# A nanobody against a RelE/StbE family toxin

How does a nanobody cover a surface where greasy side chains lie right beside charged ones? Burying the first kind is favorable, while burying the second costs energy unless a partner replaces the lost water. That was the problem posed by our target, an addiction module toxin of the RelE/StbE family from Bacillota.

Here was the toxin's sequence: MTVRYTPEAIHDLQSLRDYIGKILGNPKAASRIAKLILDTCGQLKNHPQLGASVEAKTGHATDLRFVICEKWLAFYRVDENIISVARILDGRQDYLHILFGADRK

And here was the starting nanobody: EVQLLESGGGEVQPGGSLRLSCAASGFTVSGEILSWYRQAPGKQREWVSVIYDDDSTRYAESVKGRFTISRDNAKNTLYLQMSSLRAEDTAVYYCAKHDFSGFTLSTYWGQGTLVTVKP

Computed backbone of the complex, before any changes:
Amino acid sequence: MTVRYTPEAIHDLQSLRDYIGKILGNPKAASRIAKLILDTCGQLKNHPQLGASVEAKTGHATDLRFVICEKWLAFYRVDENIISVARILDGRQDYLHILFGADRK
Amino acid sequence: EVQLLESGGGEVQPGGSLRLSCAASGFTVSGEILSWYRQAPGKQREWVSVIYDDDSTRYAESVKGRFTISRDNAKNTLYLQMSSLRAEDTAVYYCAKHDFSGFTLSTYWGQGTLVTVKP
């Protein structure tokens, strides 16, 4: 199995590094968090069911799963031999709106 | 050392076409995840397109149906075929290689090539 990152997930990761490292002025924490996220997502190639089901947790119809990396959530799906990391979002924001848009308010 | 060199930019009329090239050195484009980005004057750099290691592709909604990303493994070159160009496509275009090895994200950028769509 291969772990792949969508353009949105790459942007999410770059943005969180820039926010922590540049805006909050903490480059060591930015590097540590980014590494934790990438290491955790890397484990999915051997453990694709490591994350929890988004549908089971929220009732939203979806095949997405997620892993927790401190306050950050990495959302992914398993599609044949590819694990696609779709988004990397702060768990305190309205991530259901971000993931599903105007689907249900 | 990883290097990316864009070329093929220039002036074009609305509705025109251009093909951008990104010559790679220090790595082979085959099996890599490679992207095009663009930056209009006074704006943030934005993603345009990606080609994955299996040659599957994705496009930003603003360019879908008008732009095509591809690579030529023999020439070690990434391409962006642009058609139906509009004024809002005016930007400096960059190719990029995203490297996830070592549990870090490193992005290698080219120097960019300017595309100007004149009215």
């Amino acid at each position: 199995m291969t772990v792949r990152y969508t353009p949105e997930a790459i942007h999410d990761l770059q943005s969180l590094r820039d926010y922590i490292g540049k805006i909050l002025g903490n480059p060591k924490a930015a590097s540590r968090i980014a590494k934790l996220i990438l290491d955790t997502c890397g484990q999915l190639k051997n453990h694709p069911q490591l994350g929890a089901s988004v549908e089971a947790k929220t009732g939203h119809a979806t095949d997405l799963r997620f892993v927790i990396c401190e306050k950050w959530l990495a959302f992914y799906r398993v599609d044949e031999n590819i694990i696609s990391v779709a988004r990397i979002l702060d768990g305190r924001q309205d991530y259901l709106h971000i993931l599903f848009g105007a689907d249900r308010k | 050392e990883v290097q990316l060199l864009e070329s093929g930019g220039g002036e074009v009329q609305p509705g025109g076409s251009l093909r951008l090239s990104c010559a790679a050195s220090g790595f082979t484009v085959s099996g890599e995840i490679l992207s095009w980005y663009r930056q209009a004057p006074g704006k943030q750099r934005e993603w345009v397109s990606v080609i994955y290691d299996d040659d599957s592709t994705r496009y930003a909604e603003s360019v879908k149906g008008r732009f095509t990303i591809s690579r030529d493994n023999a020439k070690n070159t990434l391409y962006l075929q642009m058609s139906s160009l509009r004024a809002e496509d005016t930007a400096v275009y960059y190719c990029a290689k995203h490297d996830f090895s070592g549990f870090t994200l490193s992005t290698y950028w080219g120097q960019g090539t300017l595309v100007t769509v004149k009215p």

Whatever I say about binding rests on computed assessments of predicted structures, with nothing measured.

In the starting model, the nanobody's CDR2 loop faced the toxin's strand residues Arg4 and Tyr5 and the helix carrying Pro7 and Glu8. Its CDR3 loop covered the toxin's Tyr5, Ile10, Leu13 and Leu38, reaching Arg17 and Asp39. We'll compare each mutant with its parent, meaning the best design up to that point.

## CDR3 at the hydrophobic patch

Let's begin in CDR3 with p.Phe100Ser, which was predicted to bind far worse. The parent's ring had rested against toxin Tyr5, Ile10 and Leu38, and the mutant could not be placed reliably on the target. A small, polar serine probably left that greasy surface uncovered.

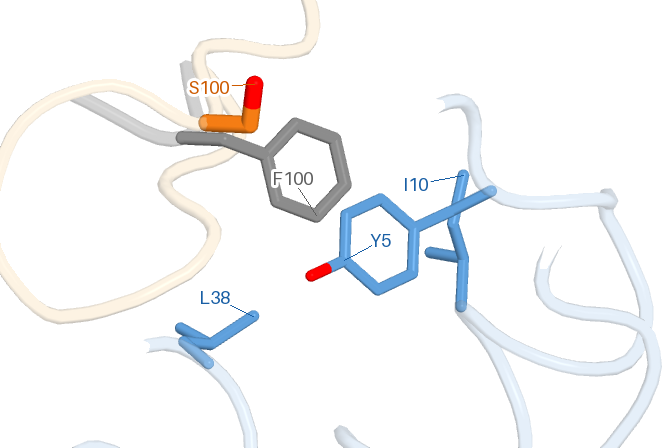
Here p.Phe100Ser is overlaid on the parent's pose, with the old side chain gray, the new one orange, and toxin Tyr5, Ile10 and Leu38 blue. Each close-up shows one of several predicted models, with close polar atoms joined by dashes; the text follows the consensus of the predictions, so the two can differ.

Further along the loop, p.Phe103Ile made the modelled interface deteriorate sharply. Phenylalanine had lain against Leu38 and Asp39 on a toxin helix, whereas isoleucine gave no dependable arrangement. Both are hydrophobic, so shape may have mattered: isoleucine branches right beside the backbone. The parent stayed.

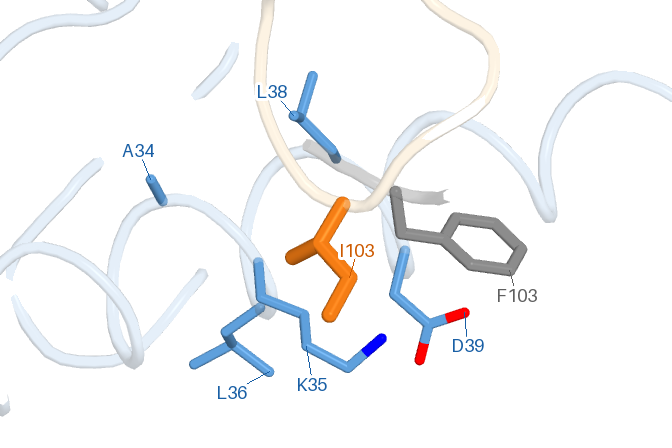
The substitution p.Phe103Ile is laid onto the parent's pose near toxin Lys35, Leu38 and Asp39.

## The CDR2 side, around the toxin's strand

The CDR2 pair p.Tyr52Leu and p.Arg58Tyr was expected to hurt badly. Tyr52 had leaned on toxin Arg4 and hydrogen-bonded to the backbone of Tyr5, while Arg58 had covered toxin Pro7 and formed a salt bridge with Glu8. No convincing complex emerged. Leucine lacks the hydroxyl and tyrosine the charge, but we can't apportion the blame.

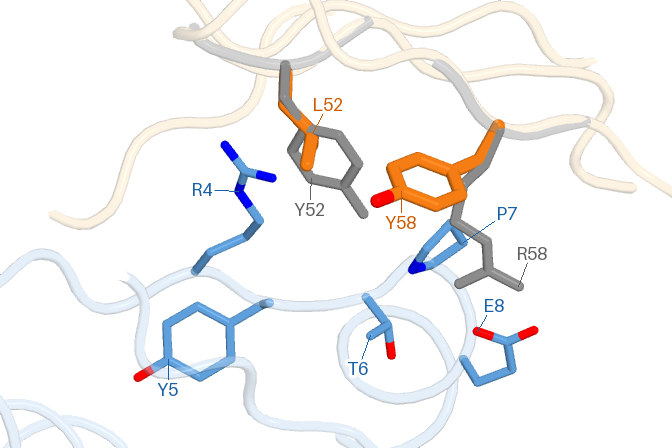
Both p.Tyr52Leu and p.Arg58Tyr are overlaid on the parent's pose beside toxin Arg4 through Glu8.

In the same loop, p.Asp54Leu was predicted to impair binding severely. The aspartate had made a salt bridge with toxin Arg4, and with leucine the nanobody's placement became uncertain. Presumably a hydrocarbon was a poor neighbor for that positive charge.

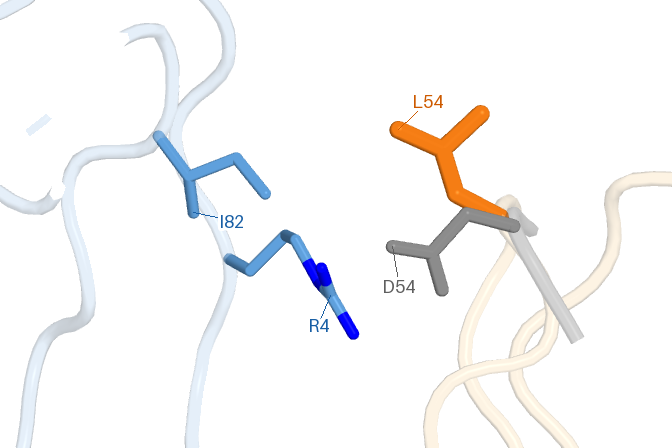
The site of p.Asp54Leu is shown with toxin Arg4 and Ile82.

With p.Tyr52Gln and p.Arg58Asn together, the modelled interface deteriorated greatly, leaving no trustworthy geometry. Amides can hydrogen-bond, but they offer neither a ring for toxin Arg4 nor a positive charge for Glu8. Either loss could have contributed.

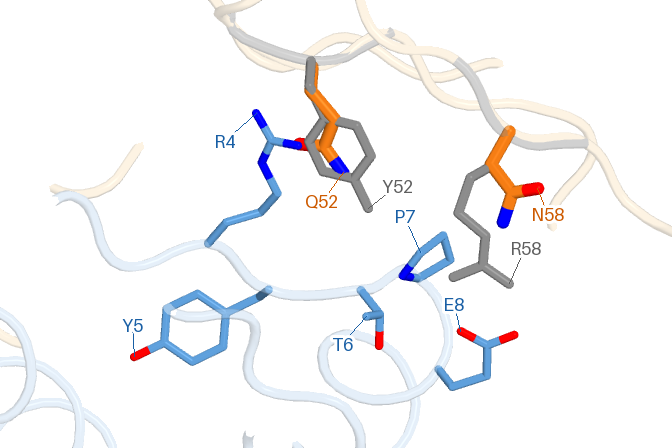
The pair p.Tyr52Gln and p.Arg58Asn is superimposed on the parent's pose by toxin Arg4, Tyr5, Pro7 and Glu8.

What about p.Asp53Asn, also in CDR2? It was predicted to bind much worse. Asp53 had been another salt-bridge partner of toxin Arg4, and the mutant had no well-defined binding mode. Because asparagine keeps roughly the same shape, the charge was probably what counted.

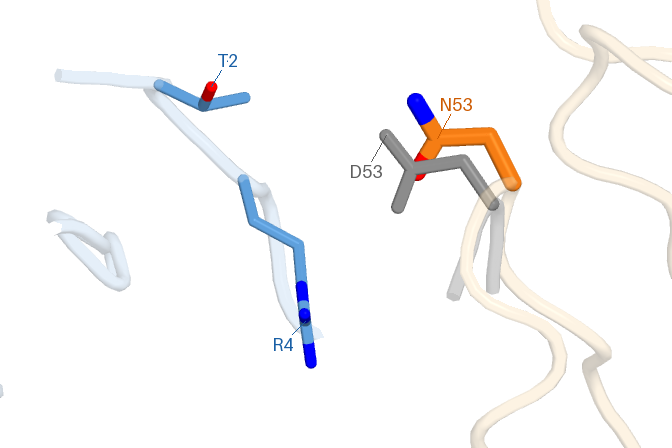
Toxin Thr2 and Arg4 appear beside p.Asp53Asn.

The substitution p.Arg58His left predicted binding about the same. Histidine gave up the contact with toxin Pro7 and the salt bridge to Glu8, and merely brushed Arg4. That bridge therefore seemed dispensable here, although the contacts didn't reveal what compensated. The starting design remained the parent.

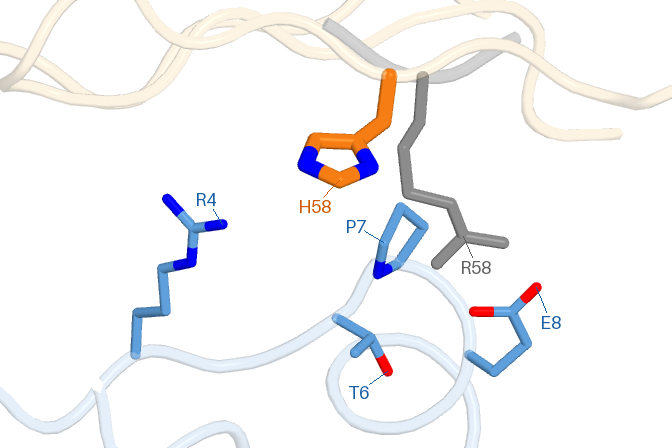
This view shows p.Arg58His with toxin Arg4, Thr6, Pro7 and Glu8.

## CDR3 along the helices

Back in CDR3, p.Phe103Gly improved the modelled interface, and this mutant became the parent. Where the ring had pressed on toxin Leu38 and Asp39, glycine only grazed Ala34, Lys35 and Leu38. Why would less contact help? Perhaps glycine relieved crowding, or allowed a backbone turn that was awkward for phenylalanine and harder still for isoleucine.

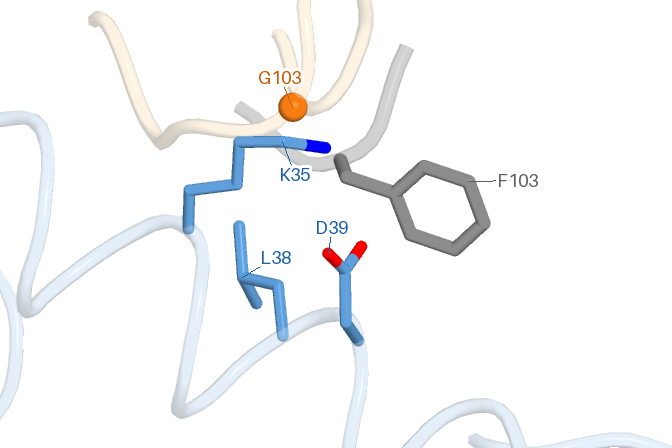
Toxin Lys35, Leu38 and Asp39 are drawn around p.Phe103Gly.

From that new parent, p.Gly103Glu was expected to hurt a great deal. Glycine's light touch on the helix gave way to an unreliable model. You might have imagined glutamate pairing with toxin Lys35, but lost room or backbone freedom apparently outweighed any attraction.

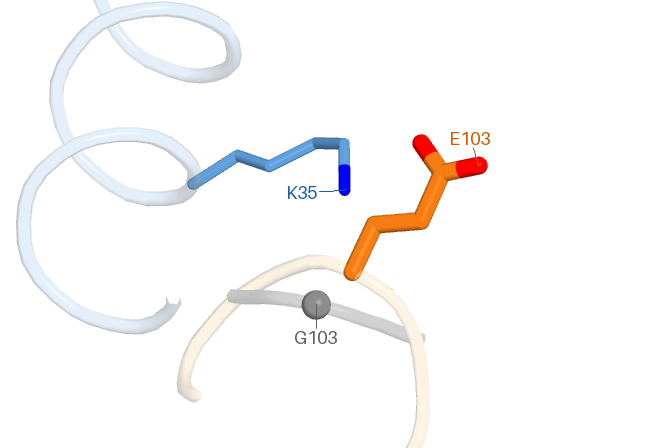
The substitution p.Gly103Glu is seen with toxin Lys35.

Later in CDR3, p.Thr107His was predicted to bind far worse. Threonine had hydrogen-bonded to Gln14 on a toxin helix, and the mutant could not be positioned with any certainty. The larger imidazole may have been unable to fit where that short polar group did.

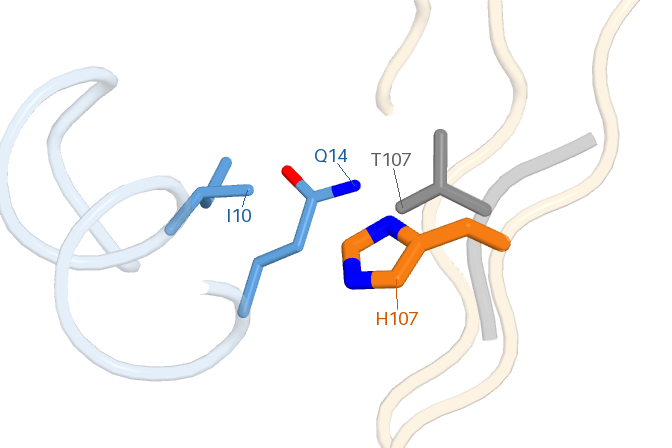
Toxin Ile10 and Gln14 accompany p.Thr107His.

## CDR2 beside the toxin's Arg4 and Pro7

Taken alone, p.Arg58Asn was predicted to impair binding heavily. Arginine had still been meeting toxin Pro7 and Glu8, and asparagine yielded no credible complex. Remember that histidine had been tolerated in the earlier parent, so the missing salt bridge seemed an incomplete explanation. Asparagine may simply have been too small.

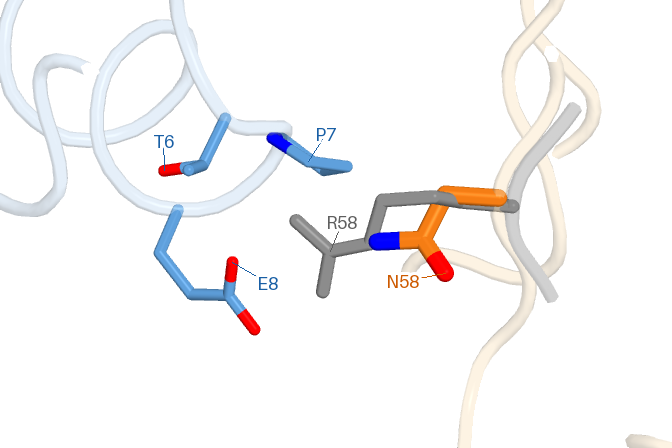
Here p.Arg58Asn appears with toxin Thr6, Pro7 and Glu8.

The modelled interface deteriorated steeply with p.Tyr52Met. Tyrosine had lain along toxin Arg4 and bonded to the Tyr5 backbone; methionine left the docking unresolved. A flexible thioether was probably a poor stand-in for a rigid ring tipped with a hydroxyl, and Tyr52 stayed.

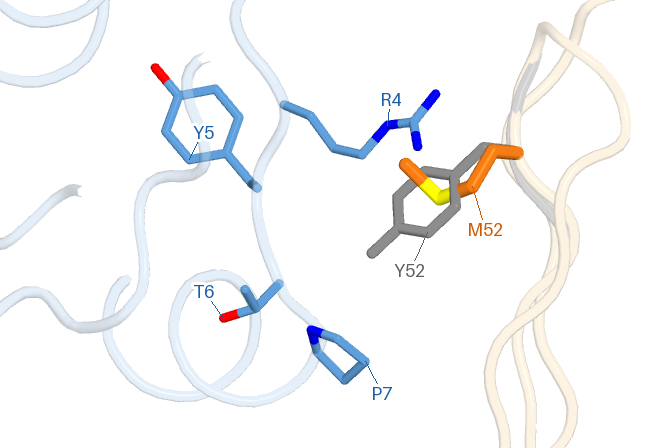
An overlay on the parent's pose shows p.Tyr52Met near toxin Arg4 through Pro7.

## CDR3 around the toxin's Leu38

Next, p.Phe100Ile was predicted to bind better, and it was carried forward. Isoleucine kept toxin Tyr5 and Leu38 but let go of Ile10, and the nanobody's Tyr52 lost its hydrogen bond to the toxin backbone. Those losses hardly explained a gain. Given the serine result, I'd infer that this position needed a hydrophobe, and that a compact one fitted more comfortably.

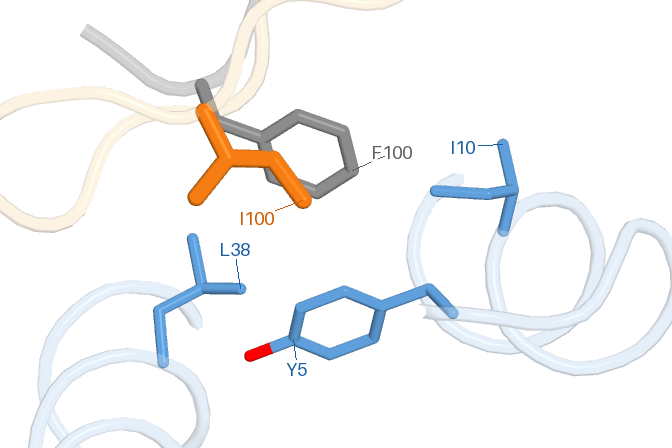
Toxin Tyr5, Ile10 and Leu38 frame p.Phe100Ile.

Together, p.Thr104Glu and p.Ser106Arg in CDR3 were expected to help, and this mutant took over as parent. Position 104 skimmed toxin Leu38 before and after, and position 106 had no persistent target contact in either form. The new charges might have influenced the loop's shape, but the contacts offered no explanation, and neither substitution could be credited alone.

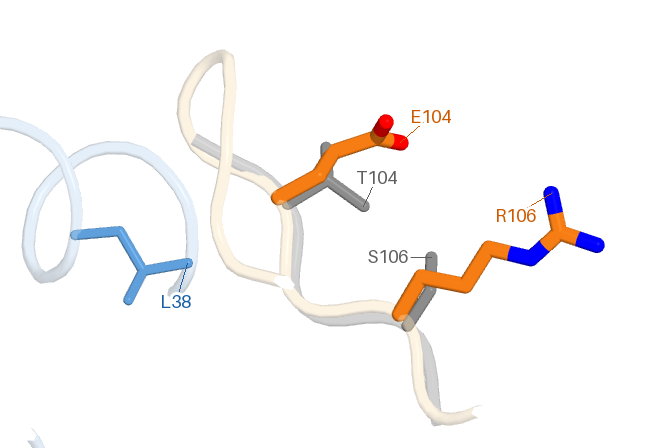
The pair p.Thr104Glu and p.Ser106Arg is drawn with toxin Leu38.

## From the strand across to the helices

In CDR2, p.Tyr52Phe was predicted to bind much worse. The parent's ring had rested on toxin Arg4, yet removing just its hydroxyl left no reliable placement. That suggested a role for the hydroxyl, although this parent's model already lacked the hydrogen bond to toxin Tyr5, so the mechanism stayed unclear.

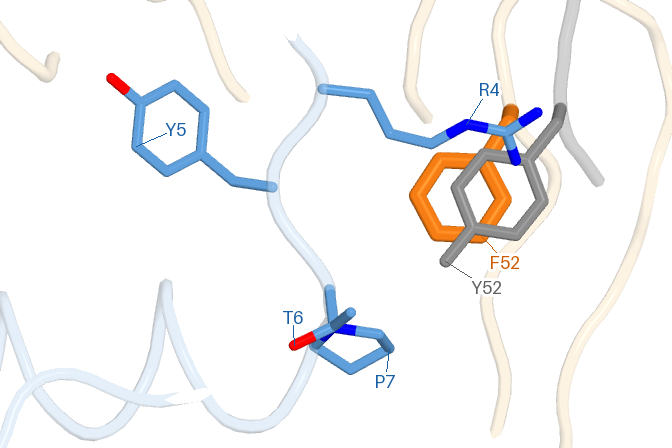
This close-up shows p.Tyr52Phe alongside toxin Arg4, Tyr5, Thr6 and Pro7.

The CDR3 substitution p.Leu105Val caused a large deterioration in the modelled interface. Leucine had nestled against toxin Ile10, Leu13 and Gln14, its backbone hydrogen-bonding to Arg17. Valine retained only Leu13 and Gln14. Elsewhere, nanobody Tyr52 regained its hydrogen bond and Ile100 reached toxin Ile10, but Asp53 lost its salt bridge to toxin Arg4. The shorter side chain may have shifted how the whole nanobody sat.

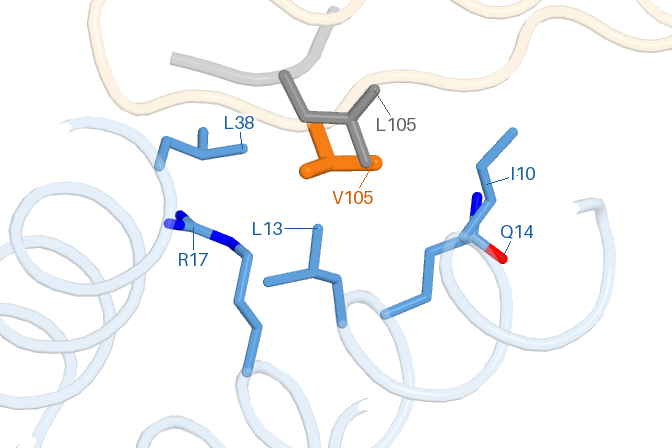
Toxin Ile10, Leu13, Gln14 and Arg17 are shown around p.Leu105Val.

Combining p.Ile100Phe with p.Thr107Gln in CDR3 was expected to hurt greatly. Phenylalanine recovered toxin Ile10, while nanobody Leu105 lost it. Glutamine exchanged threonine's by now faint contact with toxin Gln14 for a hydrogen bond to Arg17. The ring may have displaced Leu105, consistent with the earlier preference for isoleucine, but glutamine's share remained unknown.

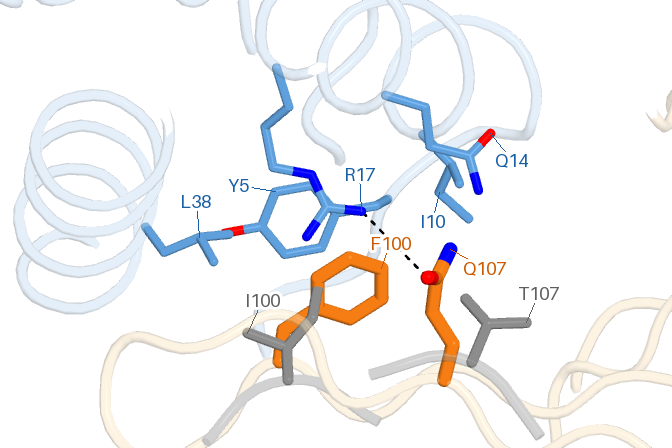
Both p.Ile100Phe and p.Thr107Gln appear with toxin Tyr5, Ile10, Gln14, Arg17 and Leu38.

Then p.Gly103Lys was predicted to impair binding drastically. Glycine had sat lightly against toxin Ala34, Lys35, Leu38 and Asp39, and lysine produced no settled complex. With both charges faring poorly here, space or backbone geometry looked like the constraint.

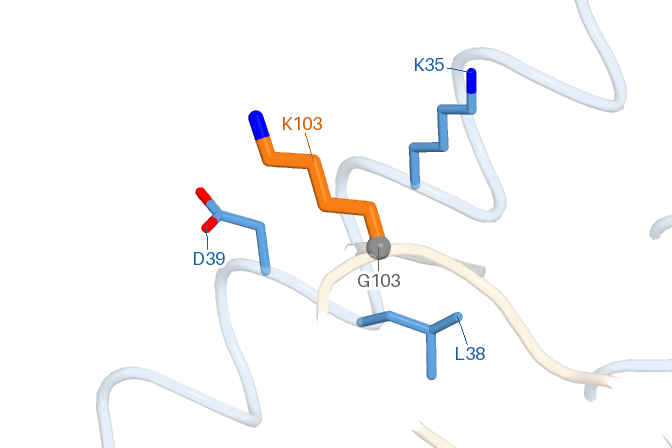
The site of p.Gly103Lys is viewed with toxin Lys35, Leu38 and Asp39.

Next door, p.Glu104Arg left the modelled interface essentially unchanged, and the parent was kept. Arginine, like glutamate, made only glancing contact with toxin Leu38. Tolerance of a charge reversal suggested a side chain facing mostly solvent, and argued against an essential pairing between the nanobody's Glu104 and Arg106.

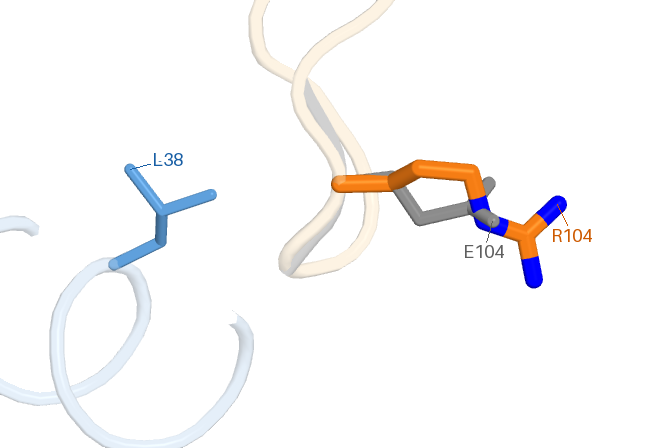
Toxin Leu38 is drawn beside p.Glu104Arg.

## The whole interface

The best design in this ranked series carried p.Phe100Ile, p.Phe103Gly, p.Thr104Glu and p.Ser106Arg. It was predicted to bind far better than the start, with a confidently modelled interface.

Its sequence was: EVQLLESGGGEVQPGGSLRLSCAASGFTVSGEILSWYRQAPGKQREWVSVIYDDDSTRYAESVKGRFTISRDNAKNTLYLQMSSLRAEDTAVYYCAKHDISGGELRTYWGQGTLVTVKP

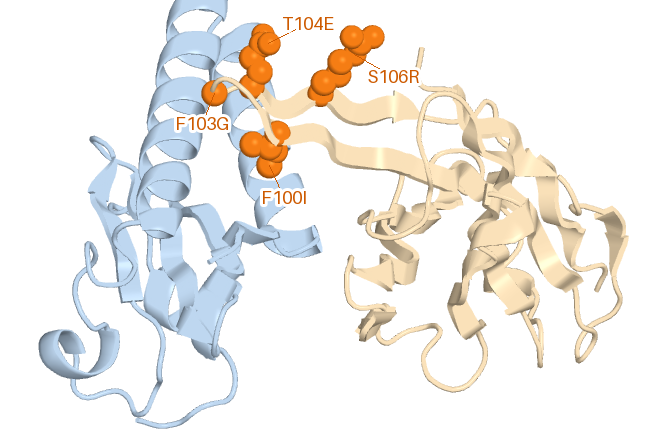
The complete complex shows the toxin in pale blue and the nanobody in pale orange, with side chains that differ from the start as orange spheres.

So what did this target want? Around toxin Arg4, the predictions favored negative charges at nanobody positions 53 and 54 and a tyrosine, hydroxyl included, at 52. Position 58, near toxin Glu8, accepted arginine or histidine but not asparagine. Framework Trp47 and CDR2 Val50 covered toxin Pro7, and CDR3 His98 met toxin Ile10, though none of these was varied.

On the hydrophobic side, the predictions favored isoleucine at nanobody position 100, leucine's full reach at 105, and glycine at 103 beside the helix. Threonine was the safest choice seen at 107, position 104 took either charge, and Arg106 was never assessed alone. The things to avoid were neutralizing the aspartates, putting a small polar residue at 100, shortening 105, and placing a branched or charged side chain at 103.